# Design review: a helical minibinder against a PemK/MazF-family toxin

## The two chains and the site

The target is a type II toxin-antitoxin system toxin of the PemK/MazF family, from the Bacteroidota/Chlorobiota group; the chain used here may be one domain of it. Toxins of this family are typically ribonucleases that are held in check by a partner antitoxin.

Target sequence: MRIGEIILIPFPFSELNKTKVRPAVVITETKDKYKDLVVSAISSVVPKNLSEREFVIESGNMNNLRVNSIVKTDRIVTVKRNEMIAELGKLTGKELQTFKSILTEMIR

The binder is a 90-residue helical minibinder.

Starting binder sequence: DDREEVEELMIELLKSNGVSDKEVKDFMDFFSEQSKDIIFALAKALQSGNLSKFFRIFRRLIKEFKKSSKGVDSRVFRRLIRNLRKFAFQ

Computed backbone of the complex, before any changes:
């Protein structure tokens, strides 16, 4: 898996003991034999004011999302590779540059 | 809305497996006509994290749609049914 690929994964229970299957953006793989996926969350709820660590991605044929969504770049989880349900697509070149920029700024 | 989340997931799965926009719409029309019990069971399975049950029901509906629909791309739907098996029975 490469940075900027968009996948469907199961998330852990949310409040109210519900499981959600959510899209996520791949950051990297773990360097062990499991090659688990380190990802940022995608939300279909687009707030009026985005944080500096969020950006909009437009739904379309490149990502197979139903609606315009946001990447919550700092909402990072590691998920098991075998829990990936589908590969939906990828970020555009511009969206990928934004993602990388935010990731870089987060650790400064 | 629990039903909206089920529909969103179904659409994403169909599209990511190469089902055409027309066939996605046709499947969703078919789904909208299913019994309330079936729709509720899908929503409950998804909300409770019983993904195996969700995918078992979804696969069954895909098979029923494929049988009842003229001109459906059988190859794409057979592949989709096959791809979902590992989630339905594991």
């Amino acid at each position: 898996m490469r940075i900027g690929e968009i996948i469907l994964i199961p998330f852990p229970f949310s409040e109210l003991n519900k499981t959600k299957v959510r899209p996520a953006v791949v950051i990297t793989e773990t360097k062990d034999k499991y090659k688990d996926l380190v990802v940022s969350a995608i939300s279909s709820v687009v707030p009026k004011n985005l944080s500096e660590r969020e950006f909009v991605i437009e739904s379309g044929n490149m990502n197979n999302l139903r609606v315009n969504s946001i990447v919550k770049t700092d909402r990072i989880v590691t998920v098991k590779r075998n829990e990936m349900i589908a590969e939906l697509g990828k970020l555009t070149g511009k969206e990928l540059q934004t993602f990388k920029s935010i990731l870089t700024e987060m650790i400064r | 809305d629990d039903r909206e989340e089920v529909e969103e997931l179904m659409i994403e799965l169909l599209k990511s497996n190469g089902v055409s926009d027309k066939e996605v719409k046709d499947f969703m029309d078919f789904f909208s006509e299913q019994s309330k019990d079936i729709i509720f069971a899908l929503a409950k399975a998804l909300q409770s994290g019983n993904l195996s049950k969700f995918f078992r029901i979804f696969r069954r509906l895909i098979k029923e749609f494929k049988k009842s629909s003229k001109g459906v791309d059988s190859r794409v739907f057979r592949r989709l049914i096959r791809n979902l098996r590992k989630f339905a029975f594991q």

Every structure, contact and binding outcome below was computed; none was measured in a laboratory.

The site under review lies on several parts of the target. One strand carries Leu8 and Pro10, and another runs from Thr19 to Pro23, with Lys20 and Arg22 supplying positive charge. A loop contributes Asn64, Leu65 and Arg66, and a further strand runs from Ile85 to Leu88. The surface therefore mixes greasy patches with basic side chains. The starting binder had no confidently modelled placement on it, so its contacts could not be read at the outset.

## Helices 3 and 5

The first mutant combined p.Leu46Val in helix 3 with p.Phe87Tyr in helix 5. Neither original residue had a reliable contact to describe. Honestly, the p.Leu46Val and p.Phe87Tyr mutant looked like a step backward in predicted binding, and the starting design remained the working design. The new side chains had no trustworthy placement either, so the contacts offered no explanation.

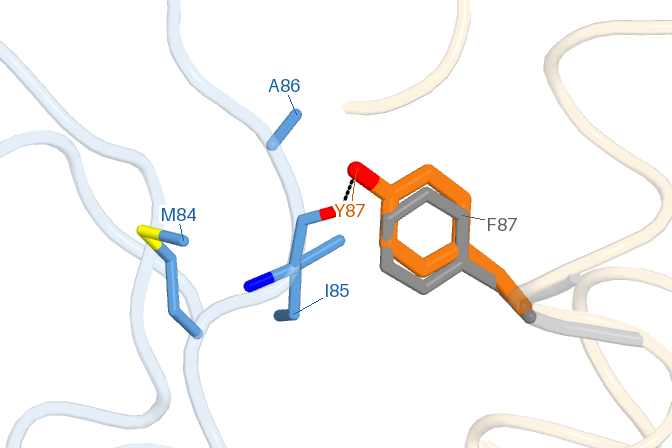
p.Phe87Tyr near target residues Met84, Ile85 and Ala86, with the old binder laid onto the new pose; the old side chain is gray, the new one orange and the target's residues blue. Each close-up shows one of several predicted models, with close polar atoms joined by dashes; the text goes by what most predictions agree on, which may be fewer bonds.

Next came p.Leu46Met alone, at the same helix 3 position and again with no dependable contact beforehand. One would have expected this variant, compared with the working design, to bind the target just as tightly, so the substitution was not carried forward. Met46 made only slight modelled contact with the target's Thr19 and Lys20. Leucine and methionine are both nonpolar and similar in size, which may be why so little changed.

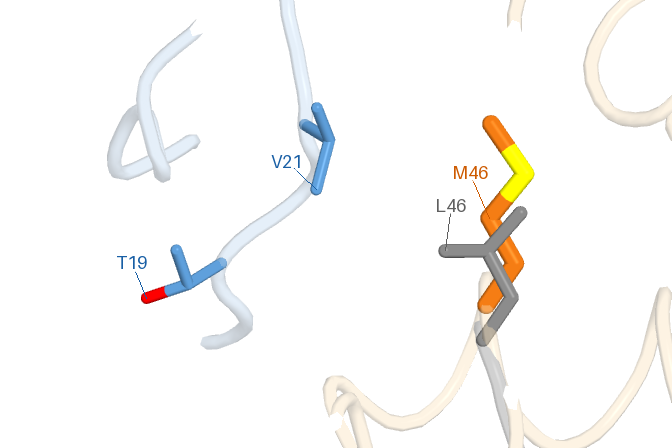
p.Leu46Met, with target residues Thr19 and Val21.

## Helix 1, position 12

The next mutant carried p.Glu12Met in helix 1. Glu12 was a charged residue whose position against the target could not be read with confidence. Probably, p.Glu12Met left the binder binding the target more tightly, by a plain margin, and it became the working design. Met12 now packed against the target's Leu8 and Leu88. The likely reason is that a nonpolar side chain suits these two leucines better than a negative charge does.

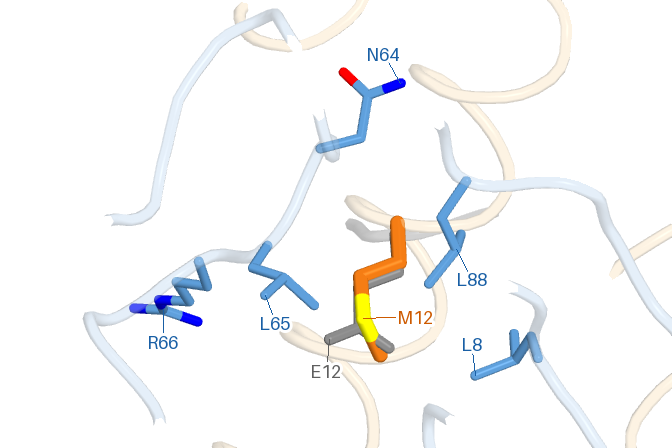
p.Glu12Met, with target residues Leu8, Asn64, Leu65, Arg66 and Leu88.

## Helix 5, with a second look at helix 1

With Met12 in place, the contacts of helix 5 became readable. A mutant joined p.Lys86Gln to p.Phe87Tyr. Lys86 had grazed the target's Asn82, while Phe87 had packed against Met84 and Ile85. Here is the read on this pair: probably a loss in affinity, so the working design stood. Gln86 kept no steady contact. Tyr87 still packed against Ile85, and its side chain gained modelled hydrogen bonds to the backbone of Met84 and Ile85. Those bonds did not rescue the prediction, perhaps because the added hydroxyl sat poorly in a greasy spot, but the pair does not show which substitution was responsible.

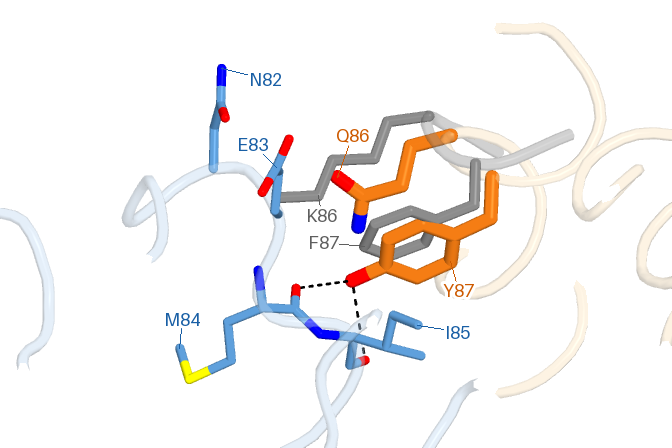
p.Lys86Gln and p.Phe87Tyr, with target residues Asn82, Glu83, Met84 and Ile85.

Another mutant paired p.Leu9Val in helix 1 with p.Phe87Leu in helix 5. Leu9 had packed against the target's Val21, and Phe87 against Met84 and Ile85. Honestly, this pair looked like a large improvement in predicted binding, and both substitutions entered the working design. Val9 held on to Val21, and Leu87 kept Ile85 while giving up Met84. Elsewhere in helix 1, Ile11 now packed on Arg66, and Met12 added Pro23 and Leu65. Smaller nonpolar side chains may have let the helices settle closer, though the gain cannot be assigned to either substitution alone.

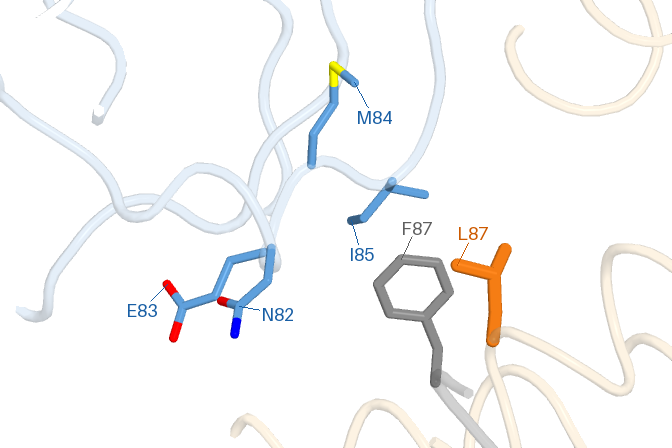
p.Phe87Leu, with target residues Asn82, Glu83, Met84 and Ile85.

## The end of helix 1 and the helix 4 contact

The next mutant made a single substitution, p.Ser16Pro, toward the end of helix 1. Ser16 had packed against the target's Leu88. One would have expected this variant, compared with the working design, to bind the target far more weakly, and it was set aside. The model no longer placed Pro16 against the target with any confidence. Proline fits poorly within a helix, so the substitution may have disturbed the segment that carried many of the binder's contacts.

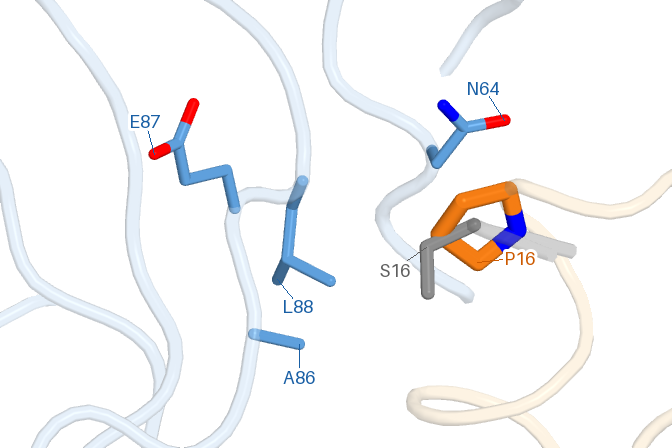
p.Ser16Pro, with target residues Asn64, Ala86, Glu87 and Leu88.

A further mutant combined p.Glu5Asp in helix 1 with p.Phe55Leu in helix 4. Glu5 had made slight contact with the target's Lys20, and Phe55 had packed on Ile85. Probably, this pair left the binder binding the target less tightly, and the working design was kept. Asp5 formed a modelled salt bridge with Lys20, and the binder's Glu8 gained one with Arg22. Leu55, however, had no steady contact, and Leu51 exchanged Pro10 and Val21 for Ile85. Loss of the large aromatic side chain at position 55 could have outweighed the new charge pairing, but the two substitutions were not separated.

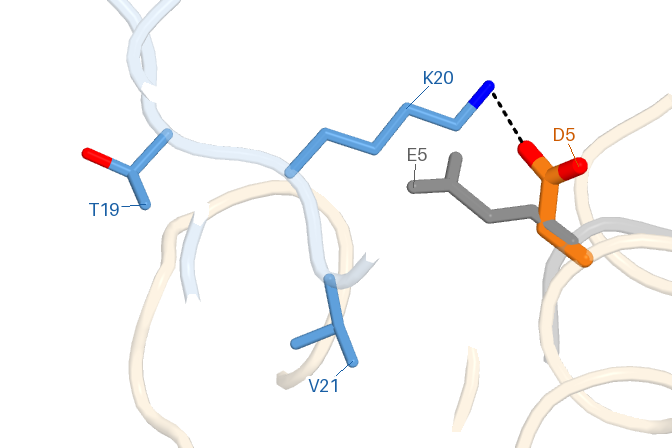
p.Glu5Asp, with target residues Thr19, Lys20 and Val21.

## The charged and greasy faces of helix 1

Two neighbors in helix 1 changed together in the next mutant: p.Glu8Ala and p.Val9Trp. Glu8 had packed against the target's Arg66, and Val9 against Val21. Here is the read on this pair: probably a large loss in affinity, with the working design unchanged. Neither new residue had a confident placement. Alanine removed a negative charge that suited a basic neighborhood, and tryptophan is much bulkier than valine; either could have contributed.

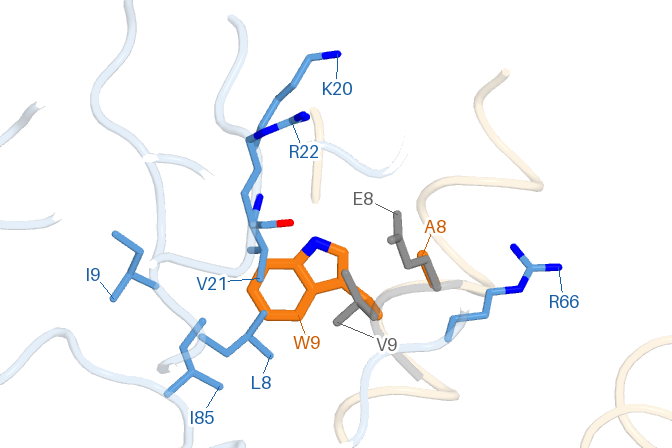
p.Glu8Ala and p.Val9Trp, laid onto the earlier design's pose, with target residues Leu8, Ile9, Lys20, Val21, Arg22, Arg66 and Ile85.

The next mutant kept the charge at both of its positions, with p.Glu4Asp and p.Lys15Arg in helix 1. Glu4 had only brushed the target's Arg66, whereas Lys15 had packed on Asn64. Honestly, this mutant looked like an improvement in predicted binding, a plain one, and both substitutions were carried forward. Asp4 touched Arg66 as lightly as Glu4 had. Arg15 still packed on Asn64, and its side chain added a hydrogen bond to the backbone of Leu65. That extra polar contact is the likeliest visible reason, although p.Glu4Asp was never tested alone.

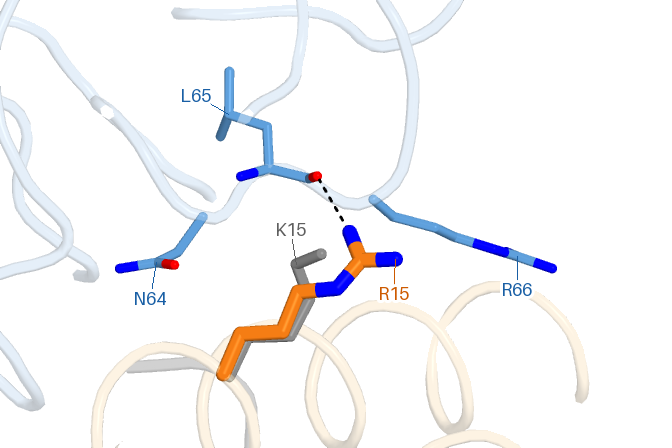
p.Lys15Arg, with target residues Asn64, Leu65 and Arg66.

## A loop away from the contact surface

Attention moved to p.Ser69His, in a binder loop where Ser69 had no steady contact with the target. One would have expected this variant, compared with the working design, to bind the target just as tightly, and Ser69 was retained. His69 made no steady contact either. A position this far from the target probably has little direct influence on the interface.

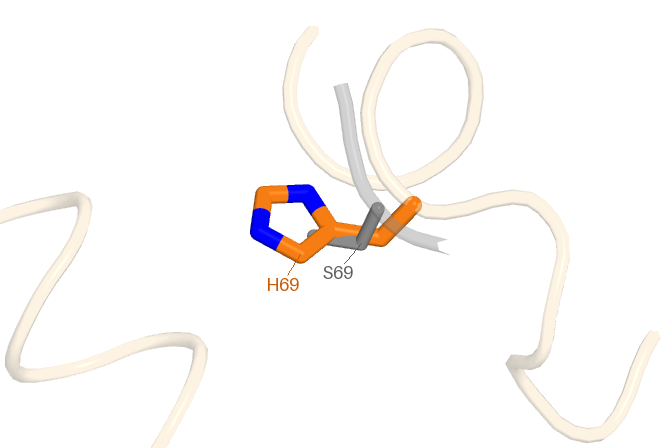
p.Ser69His in the binder loop, with no target residue close enough to be drawn.

## Helix 1 against Lys20 and the leucines

Back in helix 1, a mutant combined p.Glu5Trp with p.Met12Val. Glu5 had packed on the target's Lys20, and Met12 touched Leu8, Pro23, Leu65 and Leu88. Probably, this pair left the binder binding the target far less tightly, so the working design stayed in place. Neither Trp5 nor Val12 was confidently placed. Tryptophan gave up the negative charge facing a lysine, and valine is smaller than the methionine that had reached four residues. Both are plausible causes, and the pair does not rank them.

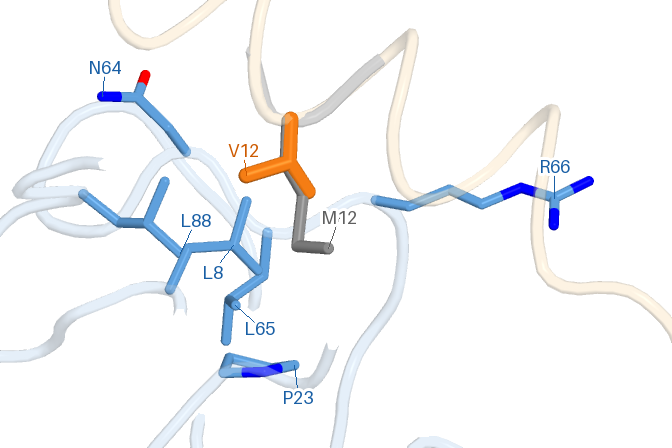
p.Met12Val, laid onto the earlier design's pose, with target residues Leu8, Pro23, Asn64, Leu65, Arg66 and Leu88.

The following mutant carried p.Ser16Ile alone, at the position where Ser16 packed on Leu88. Here is the read on p.Ser16Ile: probably a loss in affinity, and serine was kept. Ile16 packed on both Asn64 and Leu88, the backbone of the binder's Leu46 gained a hydrogen bond to Thr19, and Leu51 picked up Ile85. The contact list had grown, so it does not explain the result; the larger side chain may simply have been too big for the space.

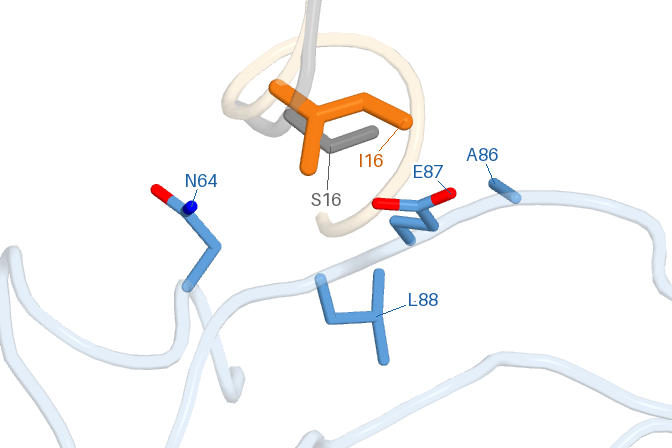
p.Ser16Ile, with target residues Asn64, Ala86, Glu87 and Leu88.

The next mutant joined p.Met12Leu to p.Ser16Thr. Met12 still spanned Leu8, Pro23, Leu65 and Leu88, and Ser16 still packed on Leu88. Honestly, this pair looked like a large step backward in predicted binding, and the working design was retained. Leu12 kept only Leu8. Thr16 reached Asn64 as well as Leu88, but Leu13 swapped Leu8 for Ile85, and Arg15 lost its hydrogen bond to the backbone of Leu65. Leucine is nonpolar too, so greasiness alone did not preserve the contacts of Met12. The separate effects remain unknown.

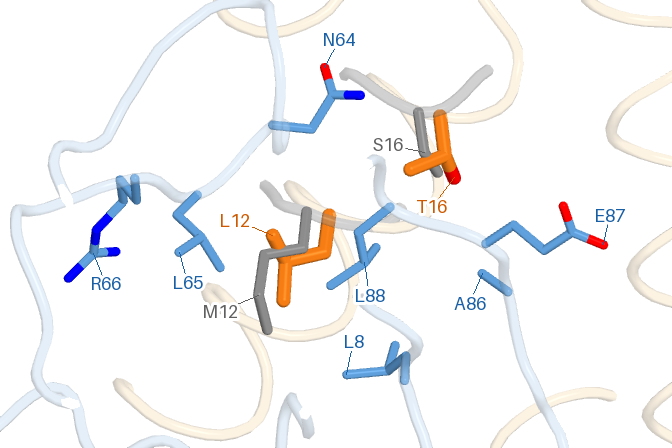
p.Met12Leu and p.Ser16Thr, with target residues Leu8, Asn64, Leu65, Arg66, Ala86, Glu87 and Leu88.

## Helix 1 at the Asn64 to Arg66 loop

Another mutant paired p.Glu5Asp with p.Arg15Asn. Glu5 had packed on Lys20, while Arg15 packed on Asn64 and hydrogen-bonded to the backbone of Leu65. One would have expected this variant, compared with the working design, to bind the target more weakly, and neither substitution was kept. Asp5 again formed a salt bridge with Lys20. Asn15 stayed on Asn64 and bonded to its backbone, but lost the bond to Leu65. The shorter, uncharged side chain is a possible cause, with p.Glu5Asp a confounder.

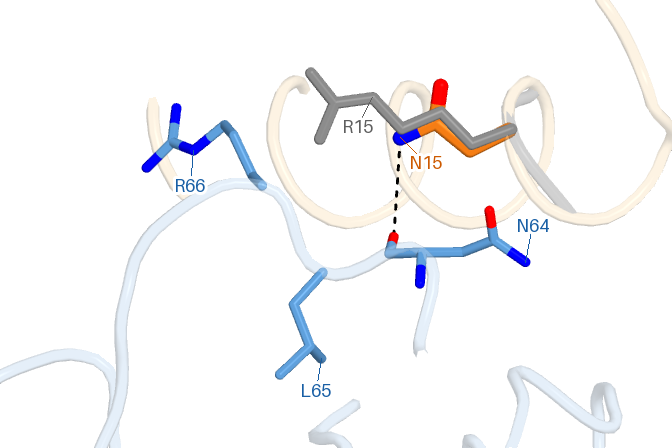
p.Arg15Asn, with target residues Asn64, Leu65 and Arg66.

The next mutant combined p.Glu8Lys in helix 1 with p.Ser48Tyr in helix 3. Glu8 had formed a salt bridge with Arg22 and packed on Arg66, while Ser48 had no steady contact. Probably, this pair left the binder binding the target far less tightly, and the working design stood. Lys8 still packed on Arg66, but now with like charges close together. Tyr48 only skimmed Lys18, and Met12 lost Leu65. Charge repulsion is the most likely reason, though the tyrosine was not tested apart.

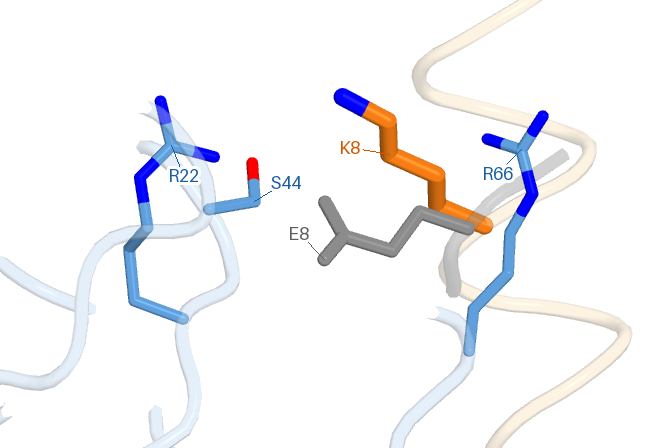
p.Glu8Lys, with target residues Arg22, Ser44 and Arg66.

A mutant with p.Arg15Gln and p.Ser16Leu followed. Arg15 had its contacts with Asn64 and Leu65, and Ser16 its packing on Leu88. Here is the read on this pair: probably a large loss in affinity, and neither substitution was adopted. Gln15 had only a faint contact with Arg66, while Leu16 packed on Asn64 and Leu88. Glu5 gained a side-chain hydrogen bond to the backbone of Val21, Leu13 moved to Ile85 and Leu51 added Glu83. Against that, Glu8 and Ile11 lost Arg66, and Met12 lost Pro23. The loss of Arg15's charge and reach may have mattered, as may the bulk of Leu16.

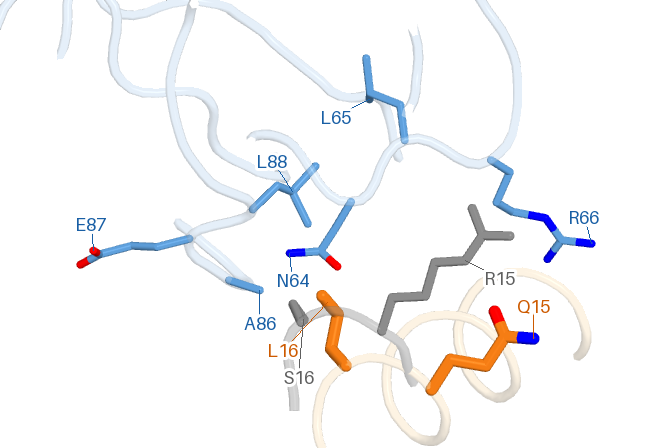
p.Arg15Gln and p.Ser16Leu, with target residues Asn64, Leu65, Arg66, Ala86, Glu87 and Leu88.

## The assembled interface

The best design overall was the one carrying p.Glu4Asp, p.Leu9Val, p.Glu12Met, p.Lys15Arg and p.Phe87Leu. It was predicted to bind far better than the starting binder, and its modelled interface was confident.

Best binder sequence: DDRDEVEEVMIMLLRSNGVSDKEVKDFMDFFSEQSKDIIFALAKALQSGNLSKFFRIFRRLIKEFKKSSKGVDSRVFRRLIRNLRKLAFQ

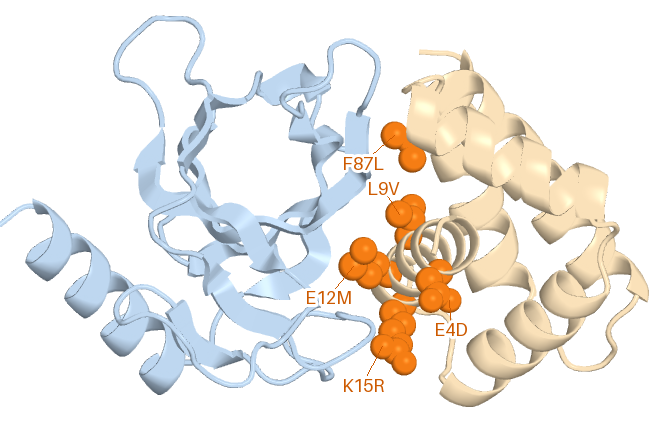
The whole final complex, with the target pale blue, the binder pale orange and the side chains that differ from the start shown as orange spheres.

## What this target wants from a binder

The predictions favored a binder that led with helix 1. Position 12 wanted a nonpolar side chain, and methionine was the best seen: it spanned Leu8, Pro23, Leu65 and Leu88, while valine and leucine appeared only in losing pairs. Position 9 suited a compact nonpolar residue against Val21; tryptophan there came with a large predicted loss, alongside p.Glu8Ala.

Acidic residues suited the basic patch. Glu8 faced Arg22 and Arg66, and both alanine and lysine there belonged to much weaker predicted pairs. Glu5 served well beside Lys20; aspartate formed a salt bridge but never appeared in a winning mutant, so that contact alone was no guarantee. At position 15, arginine was favored over asparagine and glutamine, with the caution that those two were also tested in pairs.

Position 16 was best left as serine. Proline and isoleucine each lowered predicted binding on their own, and threonine and leucine did no better in combination, even where they added contacts. In the other helices, Leu46, Leu51, Phe55 and Leu87 supplied nonpolar packing on Val21 and Ile85. Tyrosine at position 87 appeared only in losing pairs, despite its hydrogen bonds in one of them. The predictions favored matching charge and size at each position over simply collecting more contacts.